How can a small helical protein grip a surface where tryptophan and proline rings lie among positively charged side chains? It has to cover the nonpolar patches while giving nearby charges and exposed backbone suitable partners. The target here is a DUF2493 domain-containing protein from Actinomycetes, and the binder has 66 residues, with two helices joined by a loop.

Target sequence: MRILVTGSRYWSDEDAVHRALVTYSRRGDVIVHGACPTGADAIADWWAIGNGRDVERHPALWRVHGKAAGPMRNRQMVELGADLVLAFPLGPSTGTRGCMAVAEAAGLRVLNLGDAS

Starting binder: QIEILRRRMQSLIEIYIIVEDELEAEDDDEDEKGSELLADLADELYEEIIQIKEIIAKLEKKEEAQ

A model of the two together, with the target as the first chain:
């Protein structure tokens, strides 16, 4: 399966990300994320490397897109498709909520694990 | 050691976040040369961060297997 992780670069609750990935992924699944070096992306990346999942990283390409690098990276991930989206927004988290909205509009299954409701 | 690598990676991450914040704050009309330098730095820092991360992951796996 392809499991897309999106979340705040300030997300610090590692156990929440780990539990979600244990629950929804299996060995050999691909963990897709926006390659942020902090937050939910980083937590998922570290976990995937250590737990037998493949990793597909989508870094923002600042040289190519400038200010639009983040939004373009998010659209590209969603356009490639995912079987499940795990979202970890924190507060306003406009990038994460934007990615969630694009994924929902594309018909992807989105689980919001940050708002806890 | 792994600890030294983690400290270096964290320093690069802190710089990356500063550069990313500057790039996001820029107007479309800002100095193109300054923006290109920041964009190059951001992309280069990301690649270095990932290289260090992969080394750490390999070393941690080796320790756990023993």

At the start, the binder's first helix meets target W46, P37, R9 and W62, and its loop reaches target K67. The second helix runs back from target R63 past R57 to D45 and W46.

Every structure and outcome here comes from a computational prediction, with nothing measured in an experiment. Each trial makes substitutions in the incumbent, the best binder so far, and is compared with it.

Trial 1. What does Y46H do in the second helix?

Result: It is predicted to improve binding and is kept. Histidine lies against target A35 and P59, as tyrosine does, and adds a hydrogen bond to the A35 backbone. Binder D43 also gains contact with target L61. The smaller polar ring may fit better beside this loop.

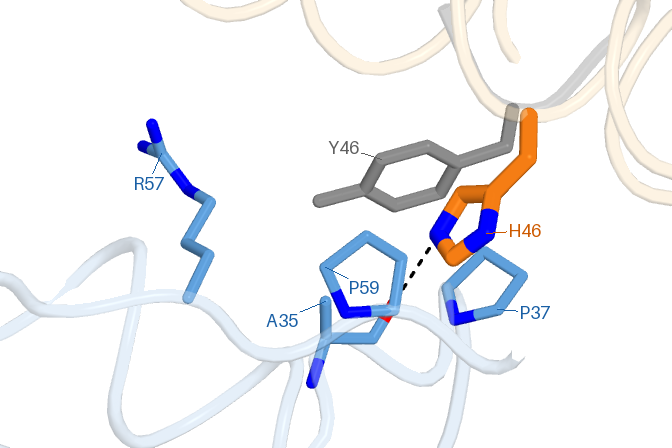
Y46H near target A35, P37, R57 and P59, with the old side chain gray, the new one orange and target residues blue. Dashes in these pictures mark polar contacts in a single prediction; the description keeps to bonds found in a majority of the models.

Trial 2. How does D21K/L23F/E44V fare?

Result: The modelled interaction gets weaker. Binder F23 reaches beyond target W62 to G66 and K67, while V44 makes no lasting contact. Position 21 loses its salt bridge to target R9, and binder E24 takes it up but leaves W62. Placing lysine near arginine may contribute to the loss.

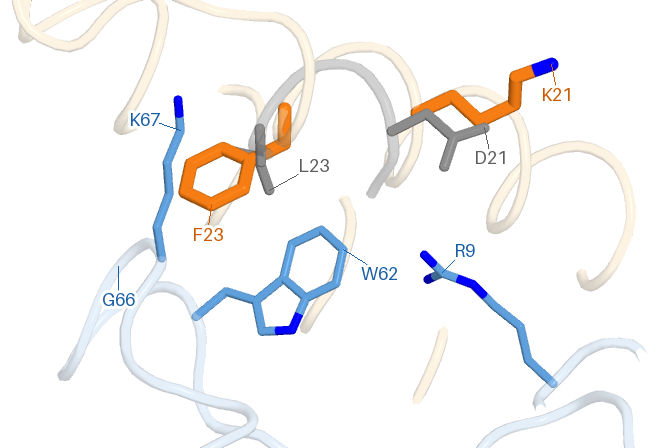
L23F and D21K beside target R9, W62, G66 and K67.

Trial 3. What follows from I13M/E20D/D27P?

Result: The design is predicted to bind far worse, and it cannot be placed reliably on the target. In the incumbent, I13 rests on target P37, and E20 pairs with target R9 while lying against W62. Aspartate may be too short for that role, though the methionine or the loop proline could also be responsible.

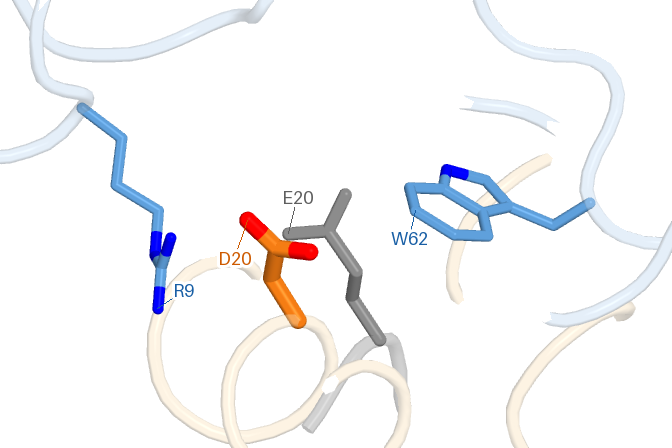
E20D with target R9 and W62.

Trial 4. What is the effect of D21N/K61Y?

Result: Predicted binding is essentially unchanged, and the incumbent stays. Neutral N21 only grazes target R9, but binder E24 forms a salt bridge there and may compensate. Position 61 gives up just a marginal contact with target I49.

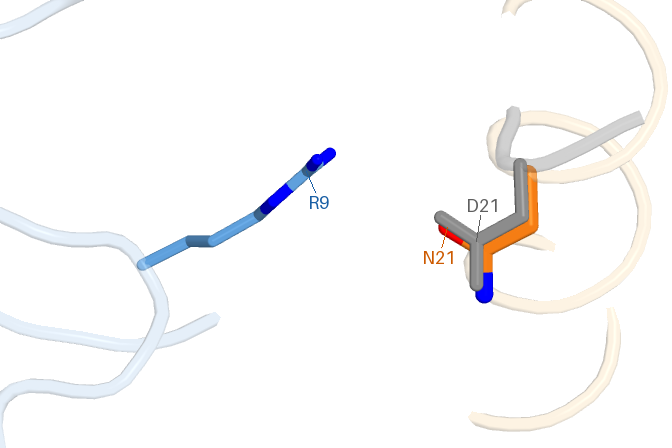
D21N beside target R9.

Trial 5. How does I13R/I17L/K53R compare?

Result: This variant is less likely to bind, by the model, and its placement is uncertain. Arginine replaces both the nonpolar side chain on target P37 and the lysine paired with target D45. Either could fit poorly, and their effects cannot be separated from that of I17L, near target R9 and T38.

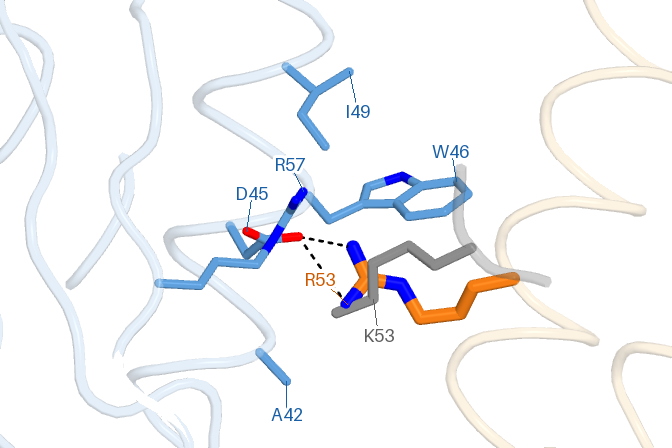
K53R among target A42, D45, W46, I49 and R57.

Trial 6. What happens with Y16L/I17L/E24M in the first helix?

Result: The set is predicted to stabilize the complex and is carried forward. Binder L16 keeps the contact with target P37, L17 settles against R9, and M24 lies along both W62 and K67. Nonpolar side chains plausibly suit these rings and the carbon stems of arginine and lysine. Binder E20 gains a hydrogen bond to target W62, while binder H46 lets go of A35 and binder I49 leaves P37.

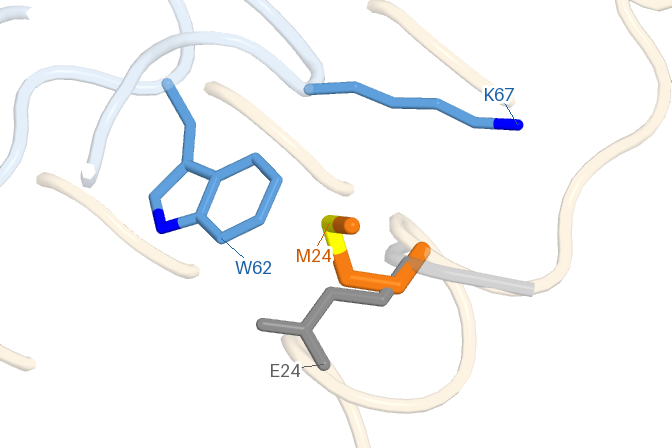
E24M with target W62 and K67.

Trial 7. What comes of E20V/D21N/I56V?

Result: The combination is predicted to impair binding. Binder V20 still touches target W62 but cannot hydrogen bond through its side chain, and V56 stays on target W46. N21 loses the salt bridge to target R9, now with no glutamate at binder position 24 to step in. These polar losses are the likely cost.

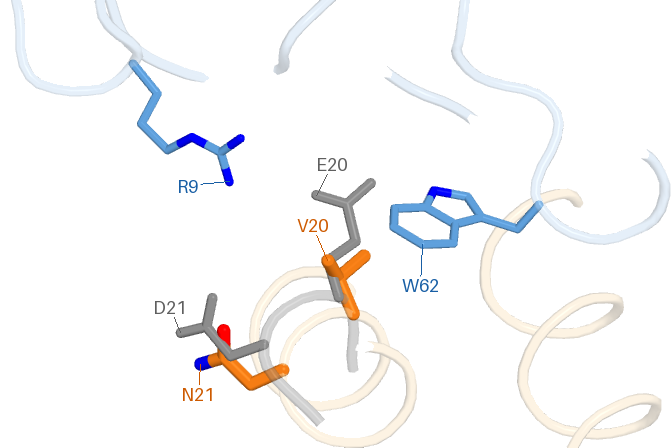
E20V and D21N near target R9 and W62.

Trial 8. How does the binder respond to V19T/D28I/E36L?

Result: The modelled interaction gets stronger, making this the incumbent. Binder L36 gains a contact with target R63, perhaps along its carbon stem. I28 only brushes target K67, and position 19 stays off the interface. Binder A25 takes over backbone hydrogen bonding to K67 from M24 and E26, and E30 moves against that lysine, so the benefit may partly reflect a rearranged loop.

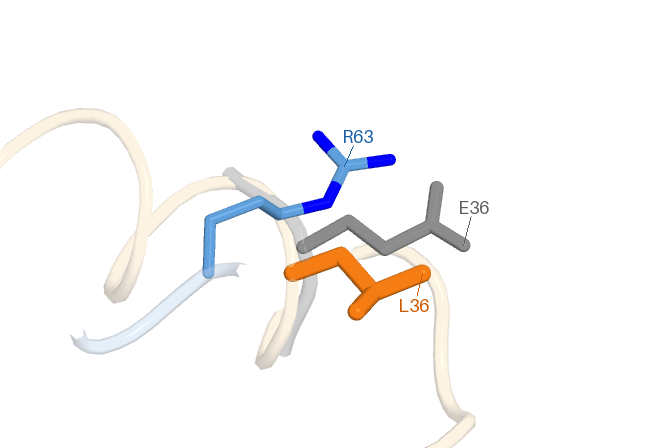
E36L beside target R63.

Trial 9. What does I13V/E20R/K53I do?

Result: It is predicted to impair binding severely, leaving no dependable bound arrangement. The substitutions remove the glutamate bonded to target W62 and the lysine paired with target D45, and trim the side chain on P37. Arginine at position 20 might also repel target R9.

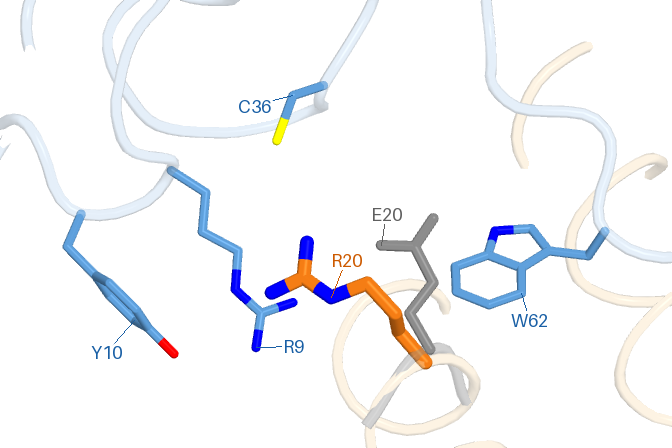
E20R, laid onto the earlier design's pose, with target R9, Y10, C36 and W62.

Trial 10. What about E20I/L23M/M24E?

Result: By the model, this design is far less likely to bind, and its new contacts cannot be trusted. All three positions touch target W62 in the incumbent. Losing the hydrogen bond while reshaping the nonpolar cover around that ring is a plausible cause.

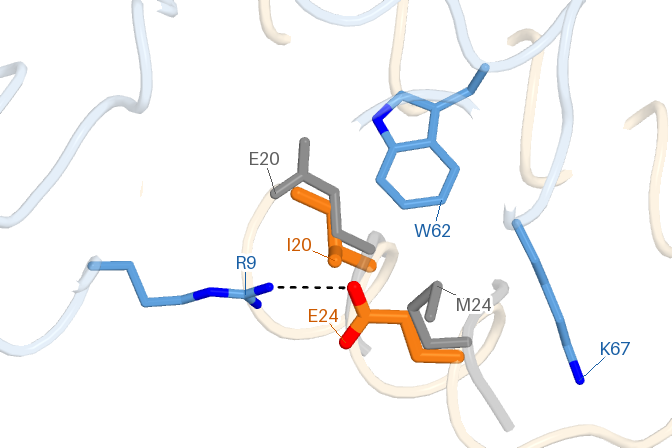
M24E and E20I with target R9, W62 and K67.

Trial 11. What does K53R do alone?

Result: It is predicted to destabilize the complex. Arginine keeps the salt bridge to target D45 and the contact with W46, and also touches target A42 and I49. However, its charge comes close to target R57, and that repulsion may outweigh the added contact.

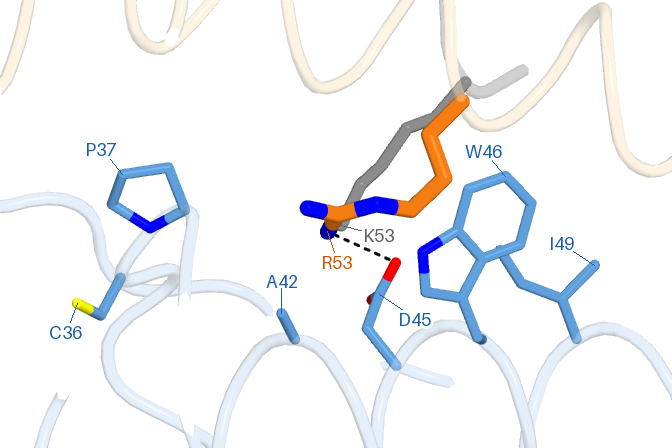
K53R among target P37, A42, D45, W46 and I49.

Trial 12. How does E20Y fare?

Result: The variant is predicted to bind worse. Tyrosine lies against target W62 without glutamate's hydrogen bond. Binder L17 and L36 lose hold of target R9 and R63, although H46 regains A35. A bulky ring appears to be a poor replacement for the carboxylate.

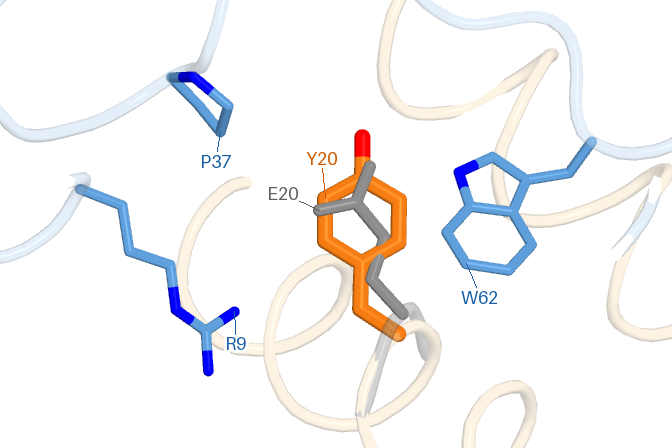
E20Y near target R9, P37 and W62.

Trial 13. What follows from E20R/I28T/I50K?

Result: The modelled interaction gets much weaker, and no convincing placement emerges. Position 20 trades its hydrogen bond acceptor for a positive charge near target R9, and position 50 puts another where isoleucine rests on target R57. Repulsion could arise at either, while the role of I28T in the loop is unclear.

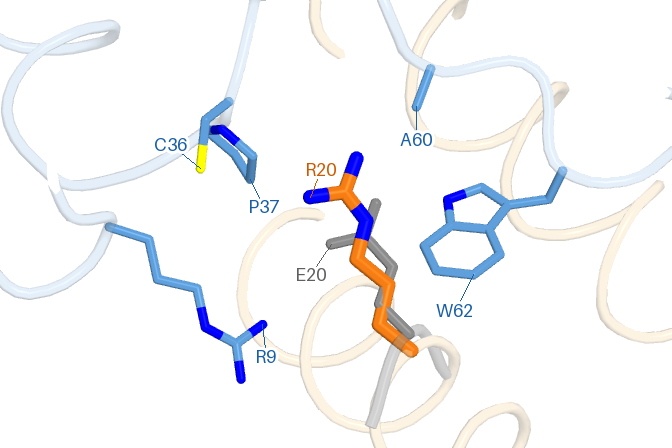
E20R, overlaid on the earlier design's pose, with target R9, C36, P37, A60 and W62.

Trial 14. What is the effect of L23I/E30D/K53R?

Result: These chemically conservative substitutions are predicted to destabilize the complex greatly. Binder I23 still touches target W62, but the shorter D30 loses both its contact with target K67 and the hydrogen bond to that residue's backbone. R53 again approaches target R57. A looser loop may compound the penalty seen with arginine alone.

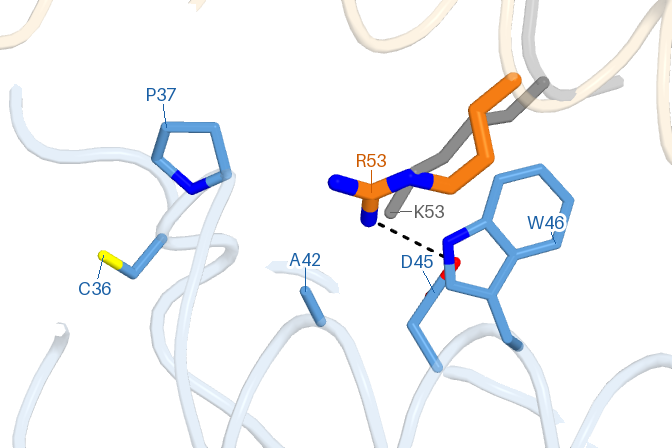
K53R beside target C36, P37, A42, D45 and W46.

Trial 15. What happens with D43V in the second helix?

Result: It is predicted to impair binding. Aspartate touches target L61 and W62 and hydrogen bonds to the backbone of W62 and R63, whereas valine holds no lasting contact. Binder E20 also loses its hydrogen bond to W62, and E30 and D40 fit less closely against target K67 and R63. This suggests that D43 anchors the surrounding interface.

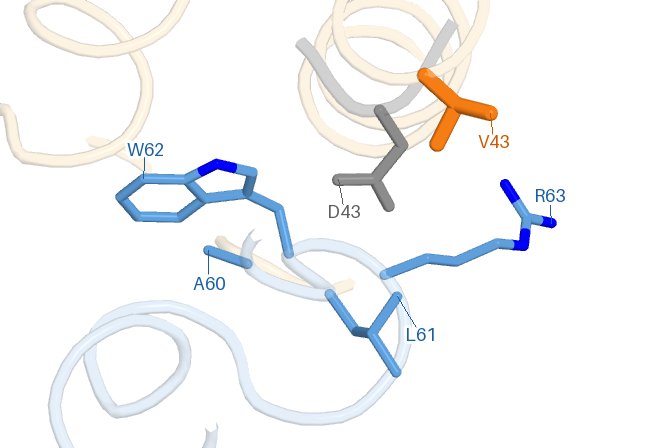
D43V with target A60, L61, W62 and R63.

Trial 16. How does I13V/D31N compare?

Result: The design is predicted to bind better, and both substitutions are kept. Valine rests on target P37 as isoleucine does, and loop position 31 has no persistent target contact before or after. The contacts do not explain the gain.

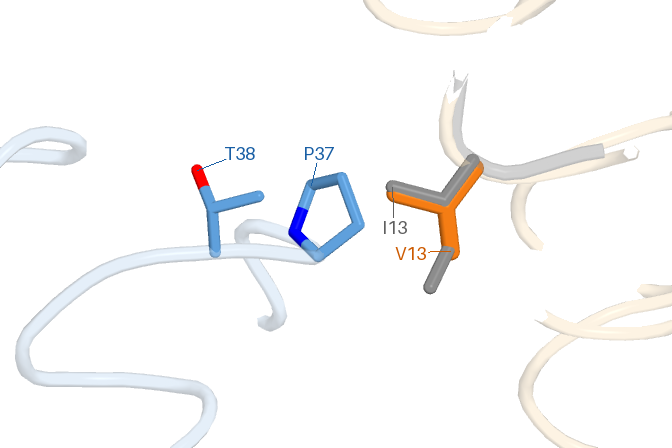
I13V beside target P37 and T38.

The best design overall carries I13V/Y16L/I17L/V19T/E24M/D28I/D31N/E36L/Y46H. It is predicted to bind far better than the starting binder, with a confidently modelled interface.

Final binder: QIEILRRRMQSLVEILLITEDELMAEDIDENEKGSLLLADLADELHEEIIQIKEIIAKLEKKEEAQ

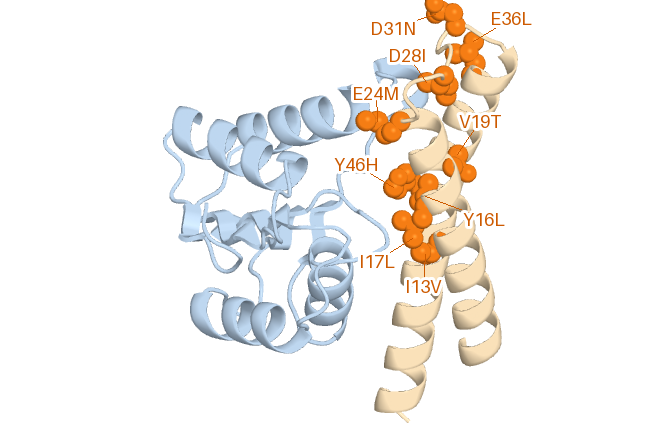
The whole final complex, with the target pale blue, the binder pale orange and side chains that differ from the start as orange spheres.

What does this target want from a binder? The predictions favor surrounding target W62 with nonpolar side chains, here binder L23, M24, A39 and A42, alongside well-placed acids. The clearest evidence is for binder E20, which hydrogen bonds to W62, and D43, which holds the backbone of that target loop. Replacing either alone weakens predicted binding.

Elsewhere, the favored design puts aliphatic side chains on rings and arginines: V13 and L16 on target P37, M9 and I56 on W46, L17 on R9, L36 on R63 and I50 on R57. None of these is tested alone. Binder D21, D40, E54 and K53 pair with target R9, R63, R57 and D45 respectively, and E30 reaches the backbone of target K67. Histidine is preferred to tyrosine at binder position 46, although its hydrogen bond to target A35 appears dispensable.

The predictions argue against arginine at binder position 53 and, less directly, against positive charge at 20, 21 or 50, all near target arginines. They also suggest caution in shortening the glutamates at 20 and 30, where reach may matter as much as charge.